Q: The target is primosomal replication protein N: MNQEEAAENPNKFGEAGKAGENQFNLTAILVAKSILRYTPAGLPICEFELEHESEQLEASKPRMVKCTVSAVALGVAANQVNGLEVGSLKNWSGFIALRSHKSKSLRFHVCAVREC

The starting antibody Fv, with VH and VL each numbered sequentially, is: VH: QVQLVESGGGVVRPGRSLRLSCAASGFTVSDYDMNWVRQAPGKGLEWVAYIDVEIDGTYYRDSVKGRFTISRDDSKNTLYLQMNSLRTEDTAVYYCARTVATYDINTGKHESDVVWGLGTTVTVSS VL: DIVMTQSPLSLSVTPGEPASISCRSSQSLLSSDGLNFLDWYLQKPGHSPQLLIYLASNRASGVPDRFSGSGSGTEYTLKISRVEAEDVGVYYCMQHIDDPLTFGQGTKLEIK

The predicted pose of the binder on its target:
């Protein structure tokens, strides 16, 4: 989801139960991962780091993009990531959120992992 | 060395509020999942709430949802339970607990640990 | 809510004899990771609870090897090979596979 359209499309949190768009997709290499941690209610959690490199068009001009993204996966996705070898190149999809209410750092919450 | 000490319990009438504190030493509260568990007089253990360190999620048993709030203050290394609209069935000893659970599928190693506080007594009666 | 049912609710054991406590859950506690999210606690008289067994069969740090846990899915057992006087208290099983976390009713162990 892109925030540059705020003037024409202000925050539209409508009726109860509706969620705004927050979709993030990244092709990236898994470069580090934690062992599984569990919440008190047994939900698996895996923290990991992704490296991304691509050529993108920005203002109609090509540029190289290289970045590292901190990521986390919960539940089924955590088990999937836990089963991957470091160095795996995948398509990762999910949403972006702050690492915590007190942090300025973002984290990529991965919900699905697909083969490239 | 790792220690949890609860305070803030007392005797109150139904409908009033109390705030329980759980002071931690030997570790940083914000690095761990933290729980409140209670035990009514002569009864078994009953989970009340937890706060998840990873996503800062808060979770409550249905009977306290909307009335109780779990929180922490990192500057004081303290966990809190704000208890509003207290009822007689909330009468119990309240414990805080630090929990850890991990599993390394590659080595087959798993670790789990729980550190309990000493408990603080809340009595809600007419 | 997952209901945890312990049996028996009370045990009276001669010192040195074995004891066995069972715990049944209303739903499977076996995760997709192959772990059984069932813990056992002991609460000695006048004390806070203490963890004995985690994930069905693993002894917590400092717990004597006379304590063992077994089971999978919906049925679990705690065994004490030789009961000692210090084992007196109330034993609870607890599931932590789903919200809300729930405990069994407790099993009071006493010495004859």
């Amino acid at each position: 989801m892109n925030q540059e359209e705020a003037a024409e499309n202000p925050n539209k949190f409508g009726e109860a139960g509706k969620a705004g768009e927050n979709q993030f997709n990244l092709t990236a290499i898994l470069v580090a991962k934690s062992i599984l941690r569990y919440t008190p209610a047994g939900l698996p959690i895996c923290e990991f780091e992704l490296e991304h490199e691509s050529e993108q068009l920005e203002a109609s001009k090509p540029r190289m993009v290289k970045c590292t993204v901190s990521a986390v996966a919960l539940g089924v996705a955590a088990n999937q990531v836990n089963g991957l070898e470091v160095g795996s190149l995948k398509n990762w999809s999910g949403f972006i959120a702050l690492r915590s209410h007190k942090s300025k750092s973002l984290r990529f919450h991965v919900c699905a992992v697909r083969e490239c | 060395q790792v220690q949890l000490v609860e305070s803030g319990g007392g005797v109150v009438r139904p409908g009033r509020s109390l705030r329980l504190s759980c002071a931690a030493s030997g570790f940083t509260v914000s690095d761990y999942d933290m729980n409140w568990v209670r035990q009514a007089p002569g009864k078994g253990l009953e989970w009340v709430a937890y706060i998840d360190v990873e996503i800062d999620g808060t979770y409550y048993r249905d009977s306290v949802k909307g009335r109780f709030t779990i929180s922490r203050d990192d500057s004081k290394n303290t966990l809190y339970l704000q208890m509003n609209s207290l009822r007689t069935e909330d009468t119990a000893v309240y414990y805080c607990a630090r929990t850890v659970a991990t599993y390394d599928i590659n080595t087959g190693k798993h670790e789990s640990d729980v550190v309990w506080g000493l408990g603080t007594t809340v009595t809600v009666s007419s | 809510d997952i209901v945890m049912t312990q049996s028996p609710l009370s045990l009276s054991v001669t010192p040195g004899e074995p004891a066995s406590i069972s715990c049944r859950s209303s739903q499977s506690l076996l995760s997709s990771d192959g772990l059984n999210f069932l813990d056992w606690y002991l609460q000695k008289p006048g004390h806070s609870p203490q963890l004995l067994i985690y994930l069905a069969s693993n002894r917590a740090s400092g717990v004597p090897d006379r304590f063992s846990g077994s089971g999978s899915g919906t049925e679990y057992t705690l065994k004490i090979s030789r009961v000692e006087a210090e084992d007196v208290g109330v034993y609870y099983c607890m599931q932590h596979i789903d919200d809300p976390l729930t405990f069994g009713q407790g099993t009071k162990l006493e010495i004859k």

All structures and effects on binding discussed here are computed, not measured.

What does VH Y50N, in CDR-H2, do?

A: It gives a much poorer predicted binder than the start. The tyrosine rests against target P40 and A41, and with asparagine there the antibody cannot be placed reliably on the target. A broad aromatic ring suits that small nonpolar patch, and a short polar amide probably cannot cover it.

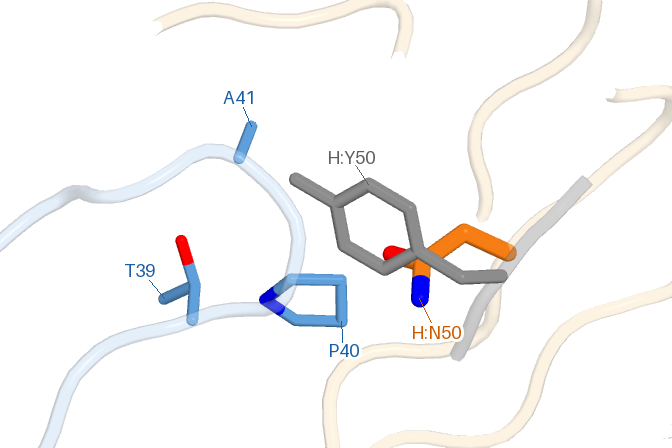
VH Y50N is laid onto the earlier design's pose, with the old side chain gray, the new one orange, and target T39, P40 and A41 blue. These views use one predicted model apiece and draw its polar contacts as dashes; the description keeps to bonds found in a majority of the models.

Q: How about VH E54W, in the same loop?

A: That is predicted to be harmless but no help, so the start remains the running best. Glutamate forms salt bridges with target R37 and R107, but also sits close to the like charge of target E47. Tryptophan keeps the packing against target R37, I45 and E47, and the backbone hydrogen bond to target R107. Losing attraction and repulsion together may roughly cancel out.

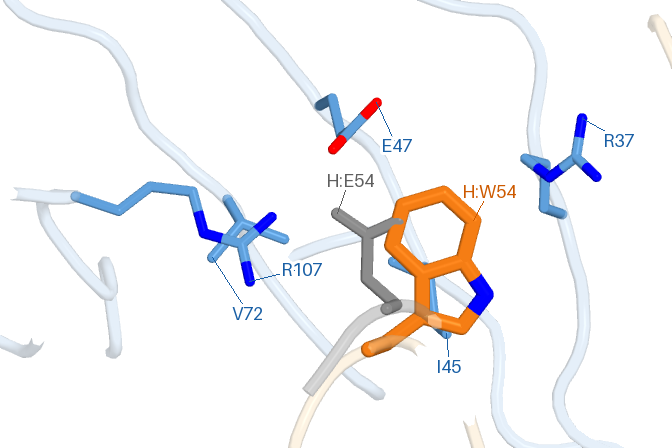
VH E54W is shown with target R37, I45, E47, V72 and R107.

Q: And VH Y50A?

A: This variant is a far poorer predicted binder, again with no dependable bound arrangement. Alanine is nonpolar, so asparagine's polarity is unlikely to be the whole problem. Both changes remove the ring, which suggests that target P40 and A41 need its large surface.

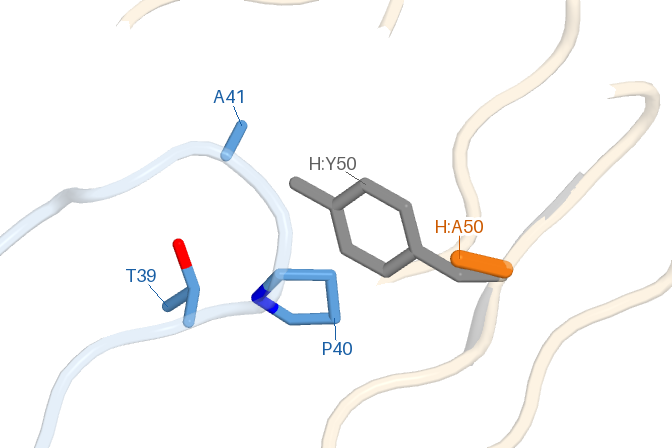
VH Y50A is overlaid on the earlier design's pose beside target T39, P40 and A41.

Q: What happens when VH E54I is combined with VL D99Y, in CDR-L3?

A: The pair is predicted to be very harmful. Isoleucine removes the charge that pairs with target R37 and R107, while tyrosine adds bulk where the aspartate only grazes target A41. The modelled complex is too uncertain to show new contacts, and neither change can be blamed separately.

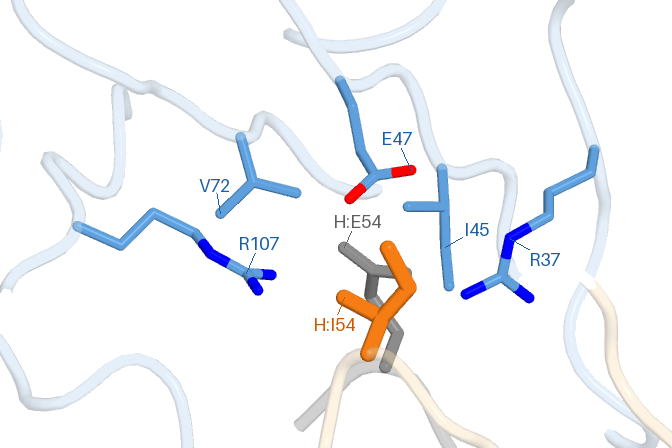
VH E54I appears with target R37, I45, E47, V72 and R107.

Q: What does VH D33S do in CDR-H1?

A: Predicted binding is about the same, and the start is still the running best. Serine stays against target P40 but gives up the aspartate's salt bridge with target R37. Meanwhile VH D52 comes into contact with target T39, and VH V53 with target R37. Either these contacts compensate, or the salt bridge contributes little.

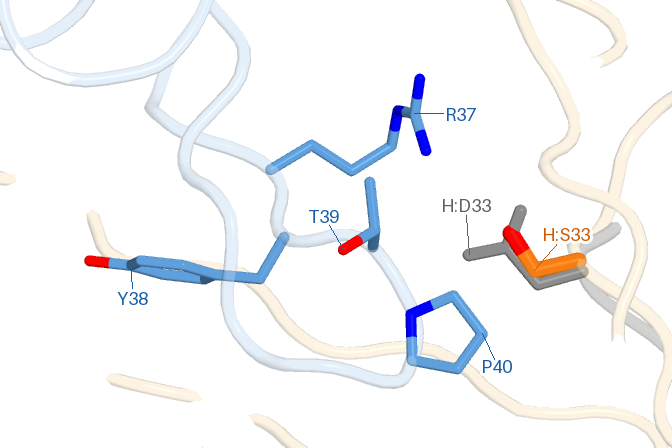
VH D33S is drawn with target R37, Y38, T39 and P40.

Q: In CDR-H3, how does VH A101L fare?

A: It makes a better predicted binder and becomes the running best. Both residues lie against target Y38 and share a backbone-to-backbone hydrogen bond with it, but leucine offers the ring more nonpolar surface, a plausible source of the gain.

The surroundings shift too. VH H110 gains a hydrogen bond to target Y38 as VL D33 loses one, and VH Y103 moves its packing from target Y38 to L36. VH I105 reaches target N82, while VH D104 eases away from target I35.

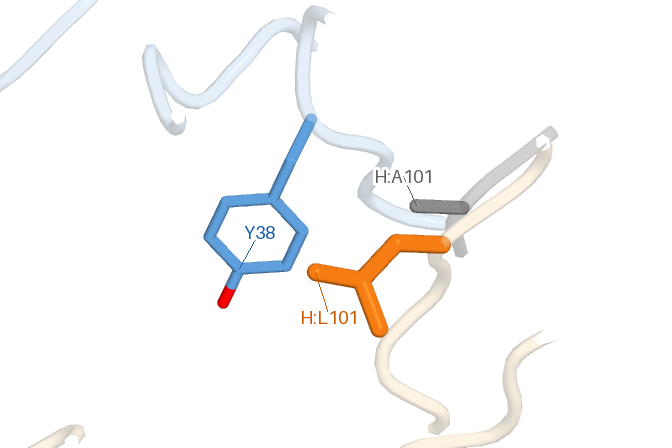
VH A101L is shown beside target Y38.

Q: What about VH I105Q, further along that loop?

A: The change is predicted to be neutral and is not kept. Isoleucine leans on target N82, whereas glutamine hydrogen-bonds to target K33. This position seems able to trade packing for a polar contact at little cost.

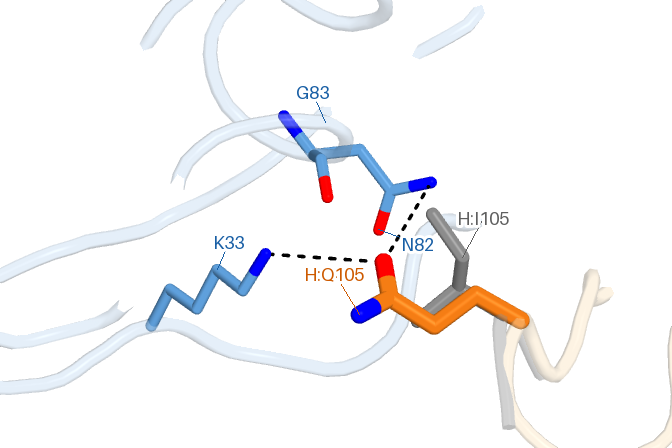
VH I105Q appears with target K33, N82 and G83.

Q: Back in CDR-H2, what comes of VH D52L?

A: It is predicted to be helpful, and joins VH A101L in the running best. The aspartate has no consistent contact with the target, but leucine settles against target T39 and P40. VL H96 also gains a hydrogen bond to the backbone of target P40. A nonpolar side chain probably suits the threonine's methyl group and the proline ring better than a carboxylate, which is costly to shield from water.

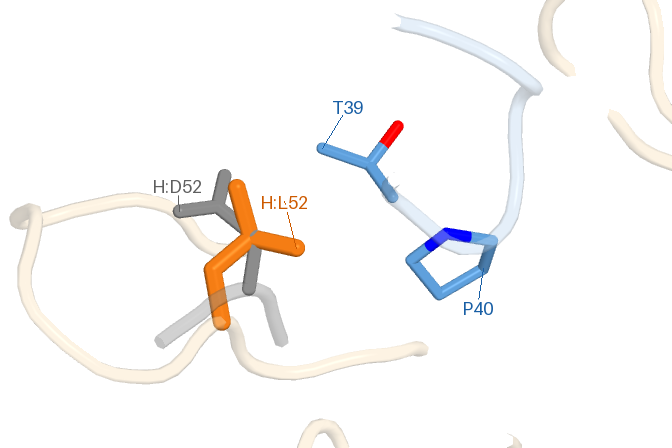
VH D52L is drawn beside target T39 and P40.

Q: How does VH L101A do together with VL H96R, in CDR-L3?

A: That variant is a poorer predicted binder, so the running best stands. Alanine still touches target Y38 and keeps the backbone bond. Arginine retains the backbone bond to target G42 but lacks histidine's hydrogen bond to target P40.

VH D104 regains target I35, but VH L52 loses contact with target P40, VH T102 with target R37, and VH H110 loses its hydrogen bond to target Y38. Undoing the helpful leucine is a likely cause, though this pair alone cannot establish it.

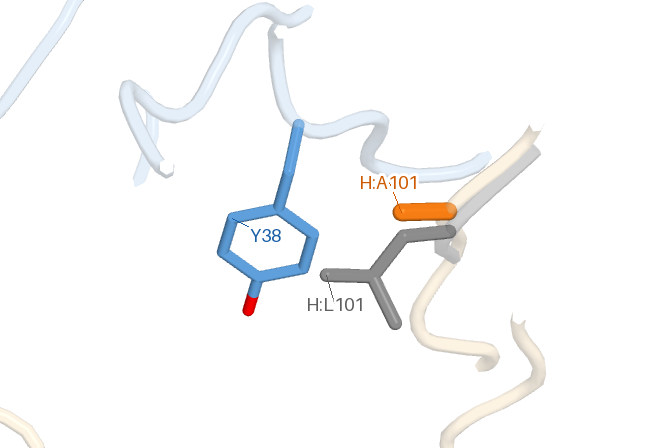
VH L101A is shown with target Y38.

Q: What is the effect of VH D104K, in CDR-H3?

A: Reversing that charge is predicted to be harmful. Lysine packs against target I35, which the aspartate only brushes, while VH I105 loses target N82. Since VH I105Q also gives up that contact without a penalty, the contacts do not clearly explain the result.

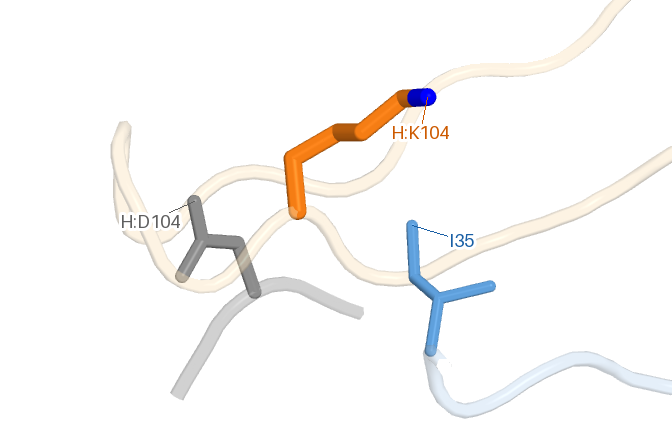
VH D104K appears beside target I35.

Q: And VL H96R by itself?

A: Alone it is predicted to be harmless, though with no gain it is not carried forward. Arginine keeps the backbone bond to target G42, hydrogen-bonds to the backbone of target T39 and P40, and lies against that proline as VH L52 loses touch with it. This points to VH L101A as the main liability in the earlier pair.

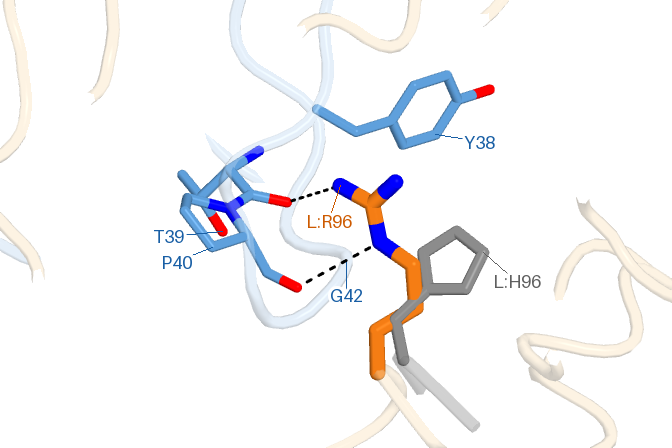
VL H96R is drawn with target Y38, T39, P40 and G42.

Q: What does VH L101D do?

A: The result is a much poorer predicted binder. Aspartate keeps the backbone bond and still touches target Y38, but VH H110 loses both its hydrogen bond and its packing there, and VH L52 comes off target P40. A charge beside the aromatic ring is probably unfavorable. With leucine also ahead of alanine, the position appears to want nonpolar bulk.

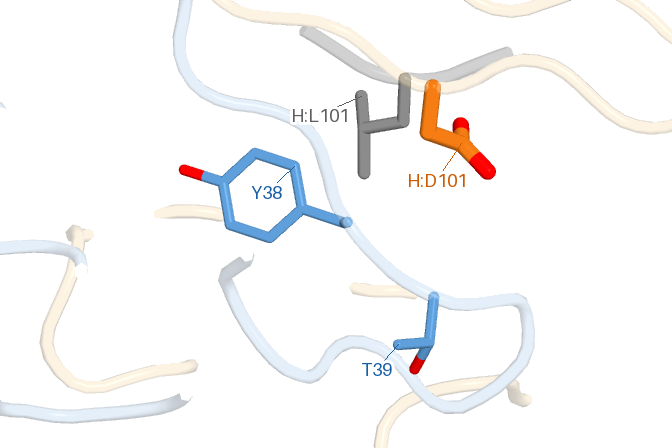
VH L101D is shown with target Y38 and T39.

Q: What about VH V53Y with VH E54V, neighbors in CDR-H2?

A: Together they give a better predicted binder, and both enter the running best. At VH 53, valine hardly reaches target R37, whereas tyrosine packs against it and forms a hydrogen bond. VH D33 loses its salt bridge to that arginine.

In the preceding running best, VH E54 already lacks its original salt bridges yet remains near target E47. Valine removes that like-charge pairing, contacts target I45, E47 and V72, and keeps the backbone hydrogen bond to target R107. Both changes make chemical sense, but neither can be credited alone.

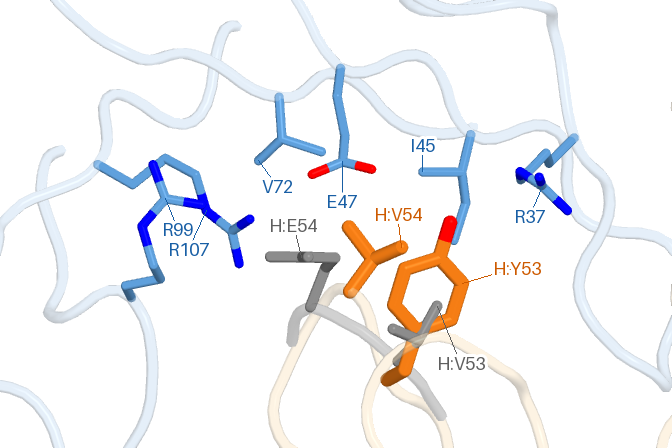
VH V53Y and E54V appear with target R37, I45, E47, V72, R99 and R107.

Q: In CDR-L1, how does VL L35I compare?

A: It is about level with the running best as a predicted binder, so leucine stays. Either isomer sits against target Y38, suggesting some tolerance for shape here. VL H96 loses its hydrogen bond to the backbone of target P40 at no evident cost.

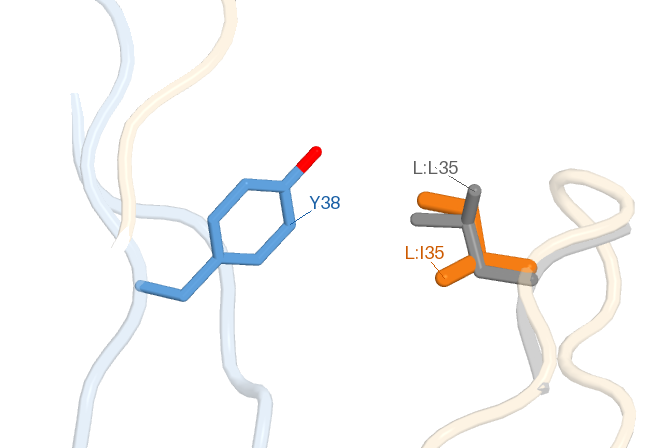
VL L35I is drawn beside target Y38.

Q: What happens with VL D99W, in CDR-L3?

A: It is predicted to be strongly harmful. The aspartate only skims target A41, while tryptophan presses against target P40. New backbone hydrogen bonds link VH D31 to target R37 and VL H96 to target A41. However, VH D33 loses target P40, VH I55 loses target L74, and VH Y53 loses its hydrogen bond to target R37.

The large ring may push the interface out of its preferred fit. That would agree with the poor showing of the pair containing VL D99Y.

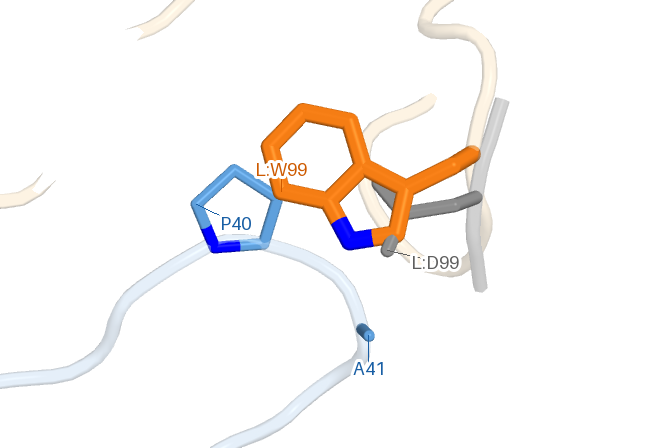
VL D99W is shown with target P40 and A41.

Q: And VH N35R, in CDR-H1?

A: That makes a poorer predicted binder and is set aside. Asparagine lightly touches target P40, and arginine finds no lasting target partner. VL H96 loses its hydrogen bond to target P40, but that also happens harmlessly with VL L35I. A long charged side chain may simply fit badly here, though the contacts do not show it.

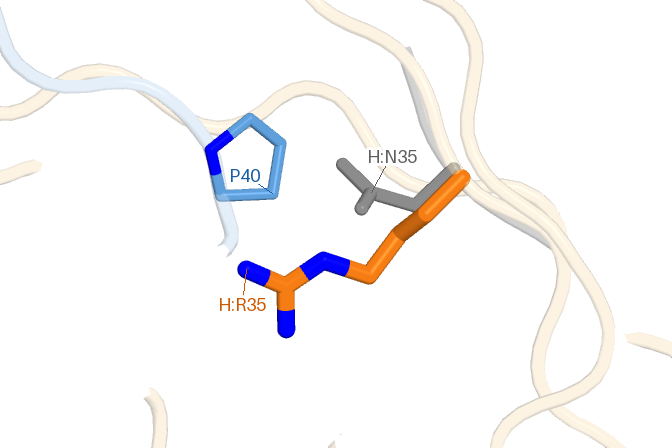
VH N35R appears beside target P40.

Q: Which design is best overall?

A: The one carrying VH D52L, V53Y, E54V and A101L, with VL unchanged. It is a far better predicted binder than the start, and its interface is modelled with confidence.

Its sequence is: VH: QVQLVESGGGVVRPGRSLRLSCAASGFTVSDYDMNWVRQAPGKGLEWVAYILYVIDGTYYRDSVKGRFTISRDDSKNTLYLQMNSLRTEDTAVYYCARTVLTYDINTGKHESDVVWGLGTTVTVSS VL: DIVMTQSPLSLSVTPGEPASISCRSSQSLLSSDGLNFLDWYLQKPGHSPQLLIYLASNRASGVPDRFSGSGSGTEYTLKISRVEAEDVGVYYCMQHIDDPLTFGQGTKLEIK

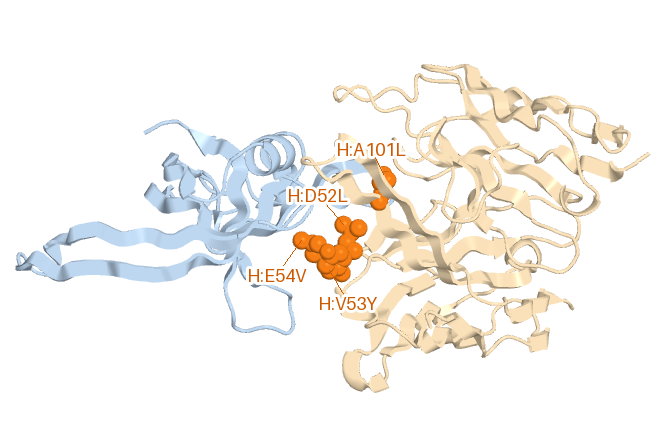
The whole final complex is shown with the target pale blue, the binder pale orange, and side chains that differ from the start as orange spheres.

Q: What does this target want from a binder?

A: The predictions favor nonpolar and aromatic cover over the target stretch from L36 to G42, held by backbone hydrogen bonds from VH L101, VH Y103 and VL H96. Around target T39, P40 and A41, they favor tyrosine at VH 50 and leucine at VH 52. At target Y38, they favor leucine at VH 101, surrounded by VH H110, VL F37 and either leucine or isoleucine at VL 35. Near target R37, I45 and E47, they favor tyrosine at VH 53 paired with valine at VH 54, while the starting salt bridges appear dispensable.

They disfavor shrinking VH Y50, a small or acidic residue at VH 101, lysine at VH 104, arginine at VH 35 and a bulky aromatic at VL 99. An added contact appears to pay only when its chemistry suits the patch and the surrounding fit holds.